Scientist: The target is a ribbon-helix-helix domain-containing protein from Alphaproteobacteria.

Target sequence: MALVKQGVASLYHPPVKRSVEIAGHKTSISLEPLFWEMLRATAEAEALPINALVARIDAERIASPTPPGLASAIRLWLVARVGIGLAHDG

Starting nanobody, numbered sequentially: QVQLVESGGGLVQAGGSLRLSCAASGSSISNYAIGWYRQAPGKQRDFLAVILDNGSADYADSVKGRFTISRDNAKNTAYLQMNSLKVEDTAVYYCAAITVEGGLKAYWGQGTQVTVSS

This is the structural model for those sequences.
Amino acid sequence: MALVKQGVASLYHPPVKRSVEIAGHKTSISLEPLFWEMLRATAEAEALPINALVARIDAERIASPTPPGLASAIRLWLVARVGIGLAHDG
Amino acid sequence: QVQLVESGGGLVQAGGSLRLSCAASGSSISNYAIGWYRQAPGKQRDFLAVILDNGSADYADSVKGRFTISRDNAKNTAYLQMNSLKVEDTAVYYCAAITVEGGLKAYWGQGTQVTVSS
Repeated sequence: MALVKQGVASLYHPPVKRSVEIAGHKTSISLEPLFWEMLRATAEAEALPINALVARIDAERIASPTPPGLASAIRLWLVARVGIGLAHDG
Repeated sequence: QVQLVESGGGLVQAGGSLRLSCAASGSSISNYAIGWYRQAPGKQRDFLAVILDNGSADYADSVKGRFTISRDNAKNTAYLQMNSLKVEDTAVYYCAAITVEGGLKAYWGQGTQVTVSS
């Protein structure tokens, strides 16, 4: 039985810590609920497990000249993707 | 559905400041994360800043320390305060309302031109 957190209205939505497996190792990531849902929706749209999408973002992060932390890289990747390719659905 | 209209753009000298507004109608911005983006001719639309429904904000490195995003849910409006403007900040600026309810969606304004002269 799962606790229903995502449907509860709140005045405060702090980052949520979750474990993600990258290359056989569990990594702890803290993201606000919006970013977790964006990540999940993107992974679903690309038919990938979430950990595979995170691993791709991590590989891109490490290759950059001044790598940000993984949580920051995920947030930036997600919001940049909104600007480039999401449908303009009204 | 939410509809957005940007305003506050214009011509400004380098080193100057502008405040952009993103006025929403048709829905409350309290239900969305609000983002600001910009696009120069021939380039991709670049992320600048996002403010979540809880007030948390993130910025692109290129504007961190110079730009501040804010929201006023009572006025159904989001803002981008732009200080220390540079010629390379010249672009059309767009706001977006971002939601995951019913799938990941973004609703865009029409844009407002910002031109920074040296």

Colleague: Every structure and outcome here is a model's prediction, plausible but not checked by measurement.

Scientist: With the starting nanobody as the reference, what does A33G+D53L+Y107N do?

Colleague: It scores far below the reference. Binder A33 in CDR1 only grazes target L34, D53 in CDR2 grazes target H13, and Y107 in CDR3 has no lasting contact. After the changes, the model cannot place the nanobody reliably. Such light contacts don't explain that, though these residues may help shape the loops.

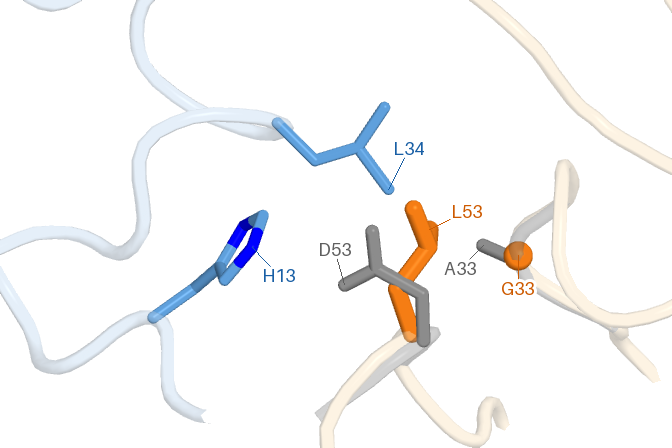
D53L and A33G overlaid on the earlier pose near target H13 and L34, with old side chains gray, new ones orange and target residues blue. Each close-up shows one of several predicted models, with close polar atoms joined by dashes; some don't hold up in repeat predictions, and the text doesn't count them.

Scientist: What about N54G+L104Y?

Colleague: That comes out ahead in the prediction and becomes the reference. In CDR3, L104 lies against target M38 and L86, whereas tyrosine reaches M38, A41, V82 and A87. Its broad ring probably covers this nonpolar patch better. In CDR2, glycine gives up N54's hydrogen bond to the backbone of target H13, while binder D58 settles against target R75. The credit can't be divided between the two changes.

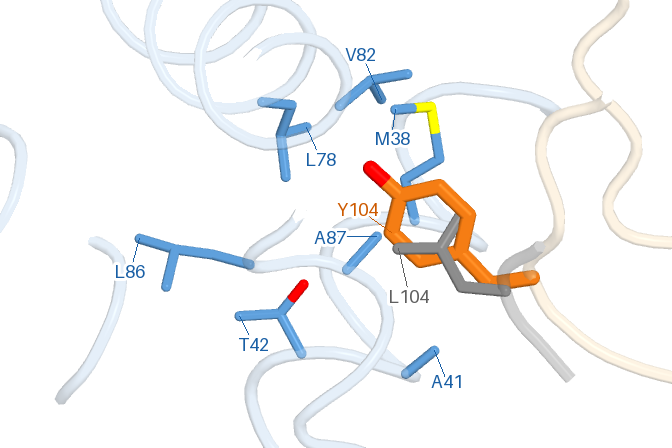
L104Y among target M38, A41, V82, L86 and A87.

Scientist: How does D53A+Y59R fare, with both changes in CDR2?

Colleague: It falls far below the reference. D53 rests on target H13, and alanine keeps no regular contact. Position 59 only brushes target L76, as tyrosine or arginine. Binder D58 also loses its packing and salt bridge with target R75, so the disturbance seems to spread along the loop.

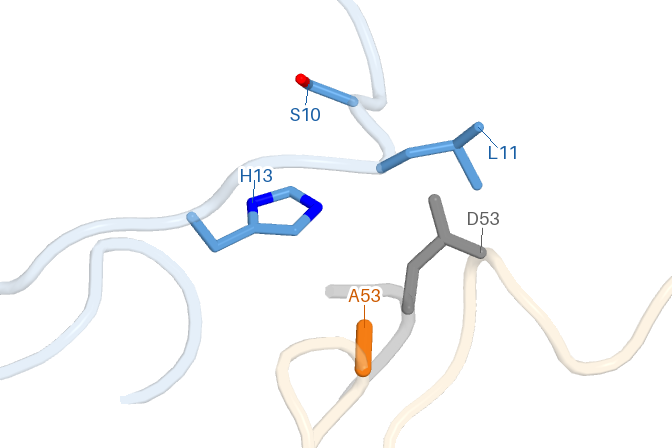
D53A beside target S10, L11 and H13.

Scientist: And S56V+Y104N?

Colleague: The prediction puts it behind, with a shifted pose. Valine cannot make the hydrogen bond from CDR2's S56 to target E32. Asparagine at 104 still meets target M38 and forms hydrogen bonds to its backbone and to T42, but loses A41, V82 and A87. Binder D58 also packs less on target R75. The new polar bonds apparently don't repay these losses.

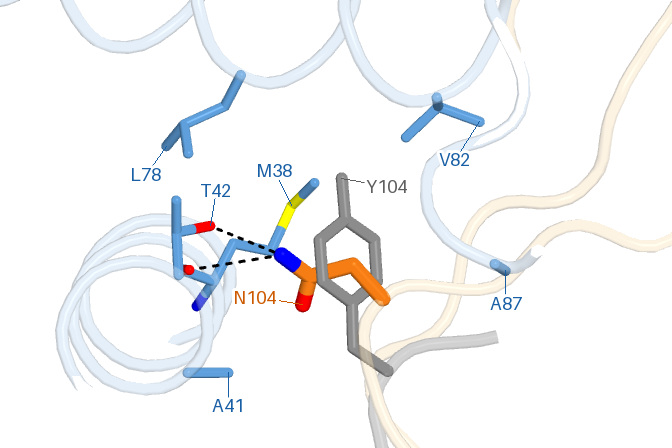
Y104N near target M38, A41, T42, V82 and A87.

Scientist: What happens with D53E+I98V+Y104M?

Colleague: It scores far below, and no dependable binding position emerges. In the reference, D53 touches target H13, I98 in CDR3 meets target V82, and Y104 spans the patch around target M38. Shortening the isoleucine and replacing the ring with a flexible chain could weaken that nonpolar cluster, but the longer acid at 53 may matter too.

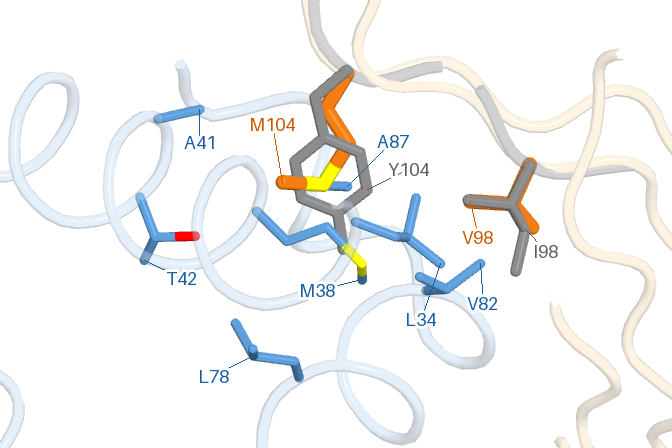
Y104M and I98V overlaid on the earlier pose, near target M38, A41, V82 and A87.

Scientist: How about L52I+A106V?

Colleague: This design scores above the reference and replaces it. In CDR2, isoleucine keeps the leucine's contacts with target E32 and F35. In CDR3, A106 hardly reaches target V82, while valine presses against it. Two extra methyl groups plausibly fill a gap on that helix, although isoleucine's different branching could also contribute.

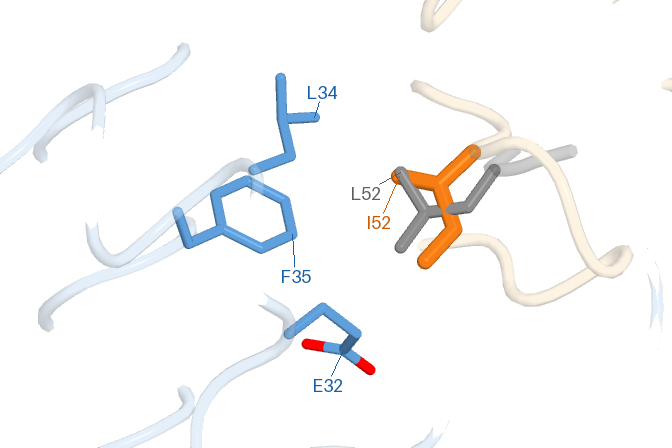
L52I against target E32, L34 and F35.

Scientist: Where does I52Y+Y104L land?

Colleague: Far behind in the prediction, without a trustworthy pose. I52 sits against target E32 and F35, where tyrosine may be too bulky. Y104, which in this reference covers target M38, A41, A87 and H88, gives way to a smaller side chain. Either change could be responsible.

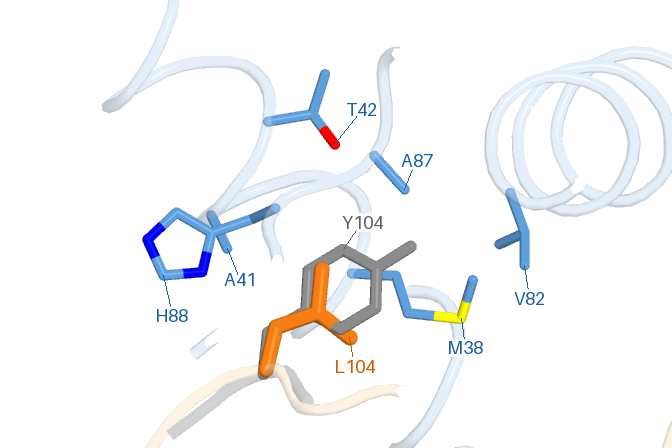
Y104L overlaid on the earlier pose, near target M38, A41, A87 and H88.

Scientist: What does D53S+G54N+Y104L give?

Colleague: A design that scores far below the reference. D53 now lies against target S10, but serine only skims L11. Position 54 trades faint contacts with target S10 and L11 for faint ones with H13 and E32. Leucine at 104 scarcely reaches target M38 and A41, and framework Y37 loses its packing on target V79. The interface loosens in several places.

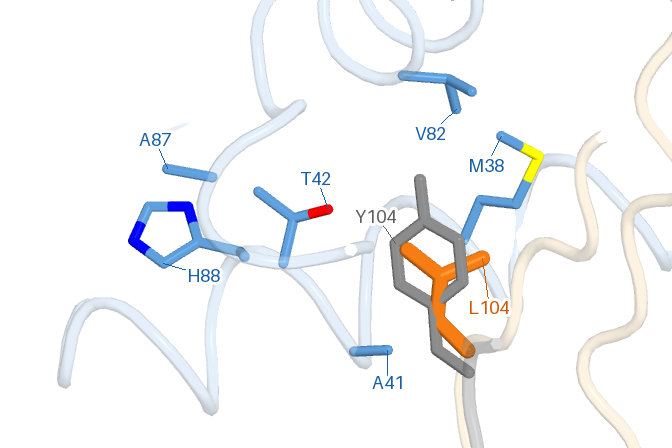
Y104L beside target M38, A41, V82, A87 and H88.

Scientist: And G54N+Y104L, leaving D53 alone?

Colleague: It comes out behind, though less severely. N54 again just brushes target H13 and E32, without recovering its original hydrogen bond. L104 holds target M38 and A87 but misses the tyrosine's contacts with A41 and H88. Since only D53S separates this design from the previous one, aspartate appears preferable to serine here, perhaps because it steadies CDR2.

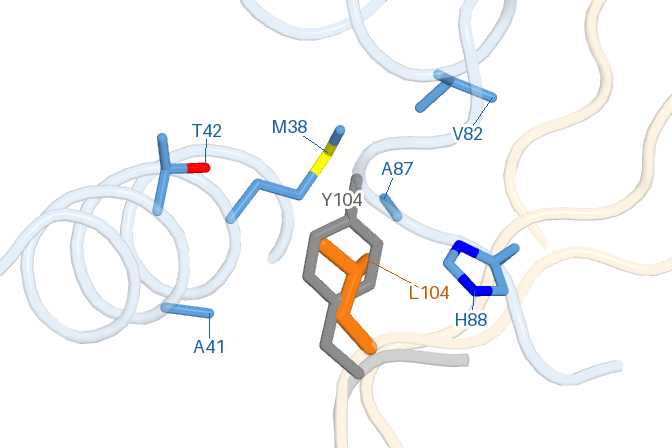
Y104L facing target M38, A41, A87 and H88.

Scientist: What do you get from V50M+G54F+I98L?

Colleague: It scores below the reference, despite some added contacts. Methionine at 50 in CDR2 keeps target V79 and gains F35, and phenylalanine at 54 reaches target Y12, beyond the glycine's light touches. But leucine at 98 retains only target M38, where isoleucine also meets V82, and binder D58 loses its packing on target R75. The extra bulk may unsettle a fit that matters more.

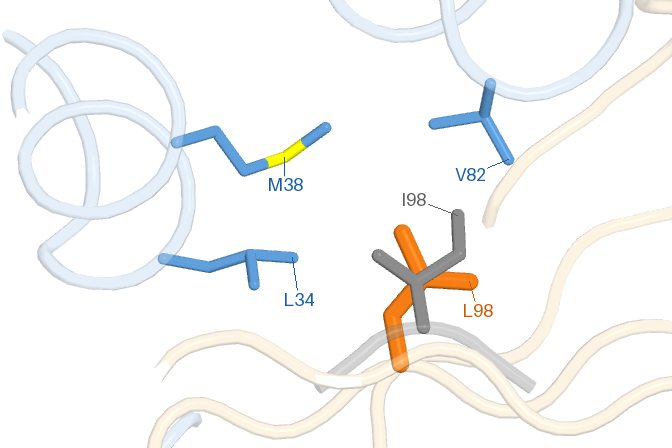
I98L near target L34, M38 and V82.

Scientist: How does I52L+Y104L compare?

Colleague: It comes out far behind in the prediction. Leucine at 52 meets the same target residues as isoleucine, E32 and F35. Leucine at 104 keeps only target M38, losing A41, A87 and H88, and binder D58 packs less on target R75. The visible damage centres on 104, but the size of the drop suggests the shape at 52 counts too.

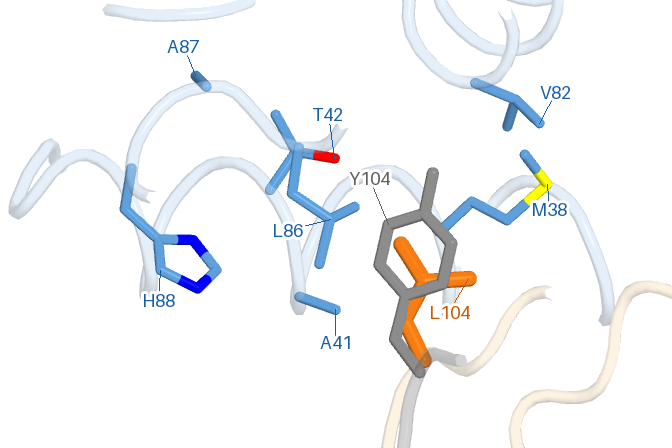
Y104L with target M38, A41, L86, A87 and H88.

Scientist: What about D58E+Y104L?

Colleague: That scores below the reference. In CDR2, glutamate preserves the aspartate's salt bridge and packing with target R75, and its longer reach adds contact and a hydrogen bond with target S72. Leucine at 104 holds target M38 and A87 but again drops A41 and H88. Whatever the glutamate offers, it seems not to make up for the missing ring.

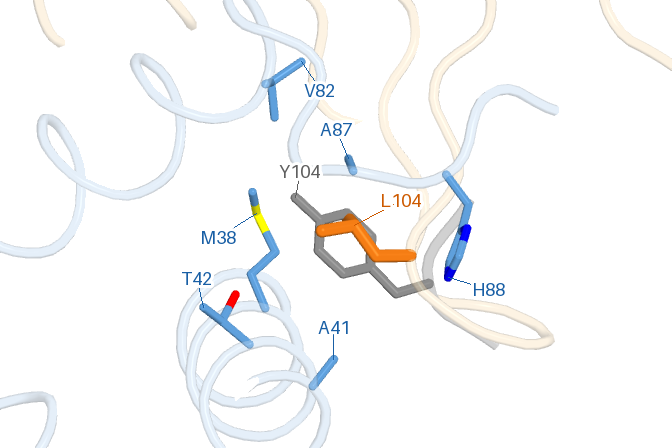
Y104L alongside target M38, A41, A87 and H88.

Scientist: What is the outcome of I52R+Y59I?

Colleague: It scores far below, and the model settles on no reliable pose. Arginine might seem a good partner for target E32, but I52 also lies against target F35, where a long, charged side chain may fit poorly. Y59 only grazes target L76, so any cost of replacing it could lie in the nanobody's own structure.

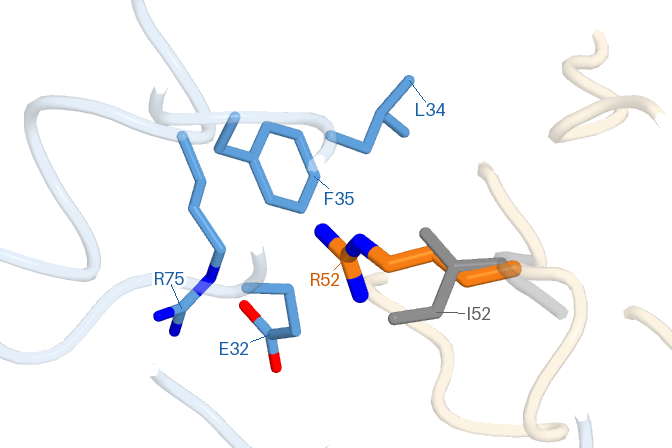
I52R overlaid on the earlier pose, near target E32, L34, F35 and R75.

Scientist: And G54T+K105V?

Colleague: The design ends up far behind in the prediction, and the pose moves. Threonine loses even G54's faint contacts with target S10 and L11. In CDR3, K105 rests on G90 at the target's C-terminus, while the shorter valine only skims D89 and G90. Packing is also lost between binder D58 and target R75, and between binder I98 and target M38. A branched residue may strain a turn that glycine accommodates, though its effect isn't isolated.

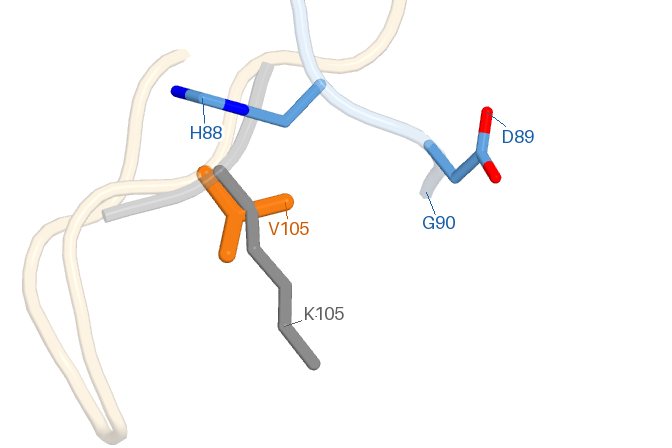
K105V near target H88, D89 and G90.

Scientist: How does S56L+Y104E do?

Colleague: It scores far below the reference, with no credible placement on the target. S56 now only brushes target E32, and leucine puts a larger, nonpolar group near that acid. Glutamate replaces the ring covering target M38, A41, A87 and H88. Burying a charge on that largely nonpolar surface is probably costly.

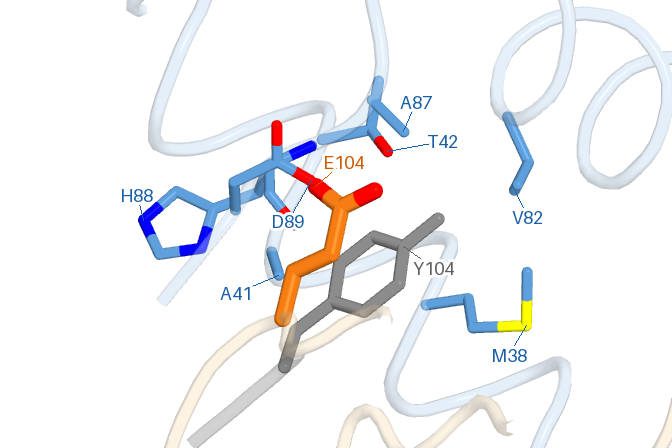
Y104E overlaid on the earlier pose, near target M38, A41, A87, H88 and D89.

Scientist: What happens with G54V+D58N?

Colleague: It comes out behind. Valine at 54, like threonine, loses the glycine's light contacts. Neutral asparagine cannot form D58's salt bridge with target R75, and only grazes that residue and F35. Binder I98 also slips off target M38. Position 58 thus gives up an interaction with little in return, which may explain part of the decline.

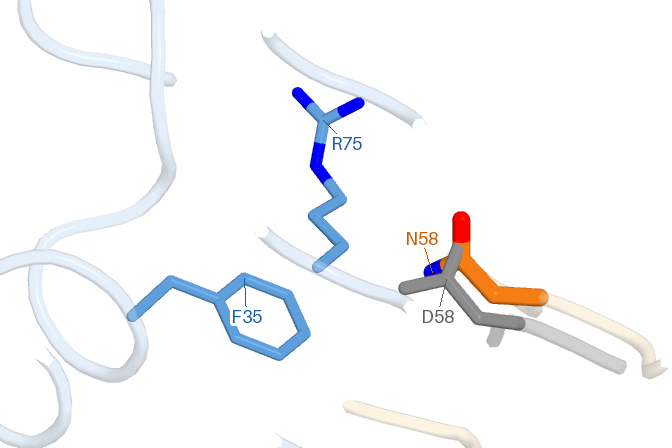
D58N beside target F35 and R75.

Scientist: What about A57T+D58I+E101I?

Colleague: This one comes out ahead in the prediction and is the new reference. Isoleucine at 58 gives up the salt bridge but nestles against target F35, R75 and L76, while framework F47 loses L76. In CDR3, E101 has no lasting contact, whereas isoleucine reaches target L11. Position 57 in CDR2 stays off the target either way. Nonpolar packing can apparently stand in for the charge pair, which asparagine could not do, though the gain belongs to the three changes together.

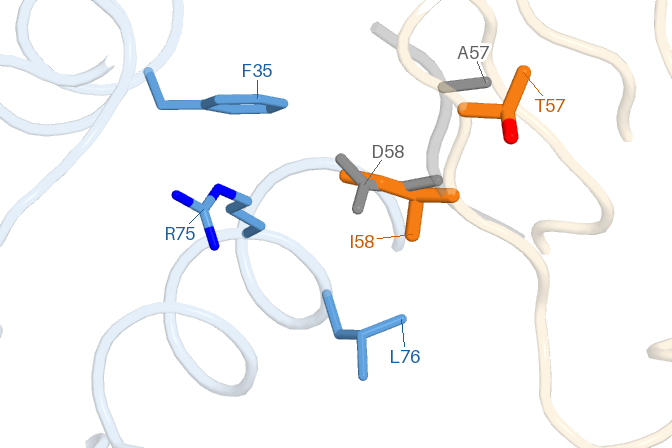
D58I and A57T near target F35, R75 and L76.

Scientist: How does V100S+I101T fare?

Colleague: It scores about level with the reference, which stays. In CDR3, serine keeps V100's contacts with target L34 and E37, while threonine loses target L11. Binder I58 lets go of target L76, and I98 of target M38. In exchange, binder F47 regains L76, D53 hydrogen-bonds to target H13, and V106 forms a backbone hydrogen bond with target H88. The gains and losses seem to cancel.

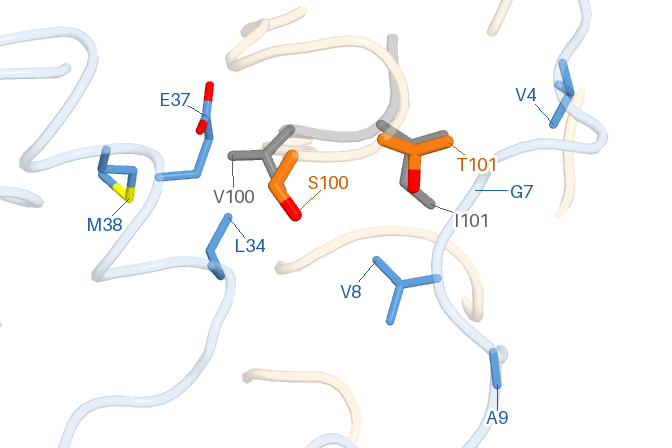
V100S and I101T near target V8, A9, L34, E37 and M38.

Scientist: And D53Y+I98V?

Colleague: It scores below the reference. Tyrosine at 53 extends the aspartate's contact with target Y12 to V8 and A9, and binder N31 and I101 also reach V8. However, valine at 98 keeps target M38 but loses V82, and binder I52 loses target E32. More contact with the target's N-terminal loop seems not to offset a weaker hold elsewhere.

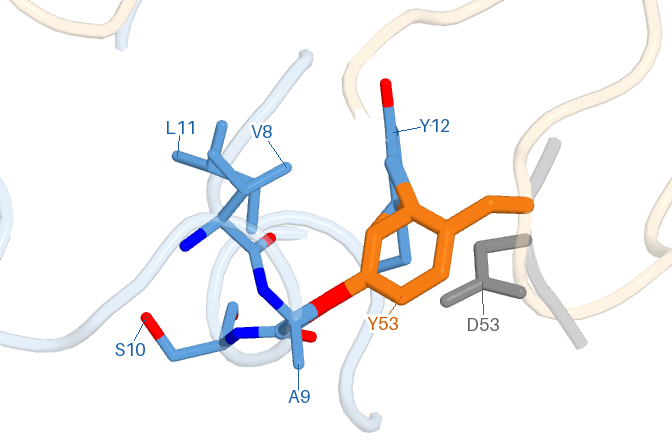
D53Y along target V8, A9, S10, L11 and Y12.

Scientist: Which design is best overall?

Colleague: The one carrying L52I+N54G+A57T+D58I+E101I+L104Y+A106V. It scores far above the starting nanobody, and its interface is predicted with confidence.

Its sequence is: QVQLVESGGGLVQAGGSLRLSCAASGSSISNYAIGWYRQAPGKQRDFLAVIIDGGSTIYADSVKGRFTISRDNAKNTAYLQMNSLKVEDTAVYYCAAITVIGGYKVYWGQGTQVTVSS

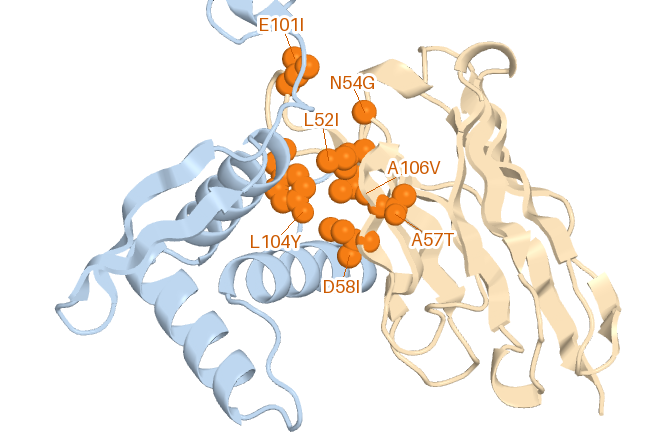
The final complex, with the target pale blue, the binder pale orange and side chains that differ from the start as orange spheres.

Scientist: So what does this target want from a binder?

Colleague: The predictions favor close, mostly nonpolar packing on its helices. The nanobody's framework supplies a base, with Y37, Q44, R45, F47 and W108 covering target V79, V82, G83 and I84, and Y37 hydrogen-bonding to the V79 backbone.

In CDR3, they favor tyrosine at 104 over target M38, A41 and A87, isoleucine at 98 spanning M38 and V82, and valine at 106 against V82. K105 reaches target G90. Positions 100 and 101 look more tolerant, accepting small polar residues.

In CDR2, they favor isoleucine at 52 near target E32 and L34, aspartate at 53, glycine at 54, and isoleucine at 58 against target F35, R75 and L76.

They disfavor smaller or charged replacements for Y104, bulky residues at 52, and replacing D53, G54 or I98, although these changes all came in combinations. Extra hydrogen bonds or loop contacts don't appear to compensate when the packing around target M38 and V82 is lost.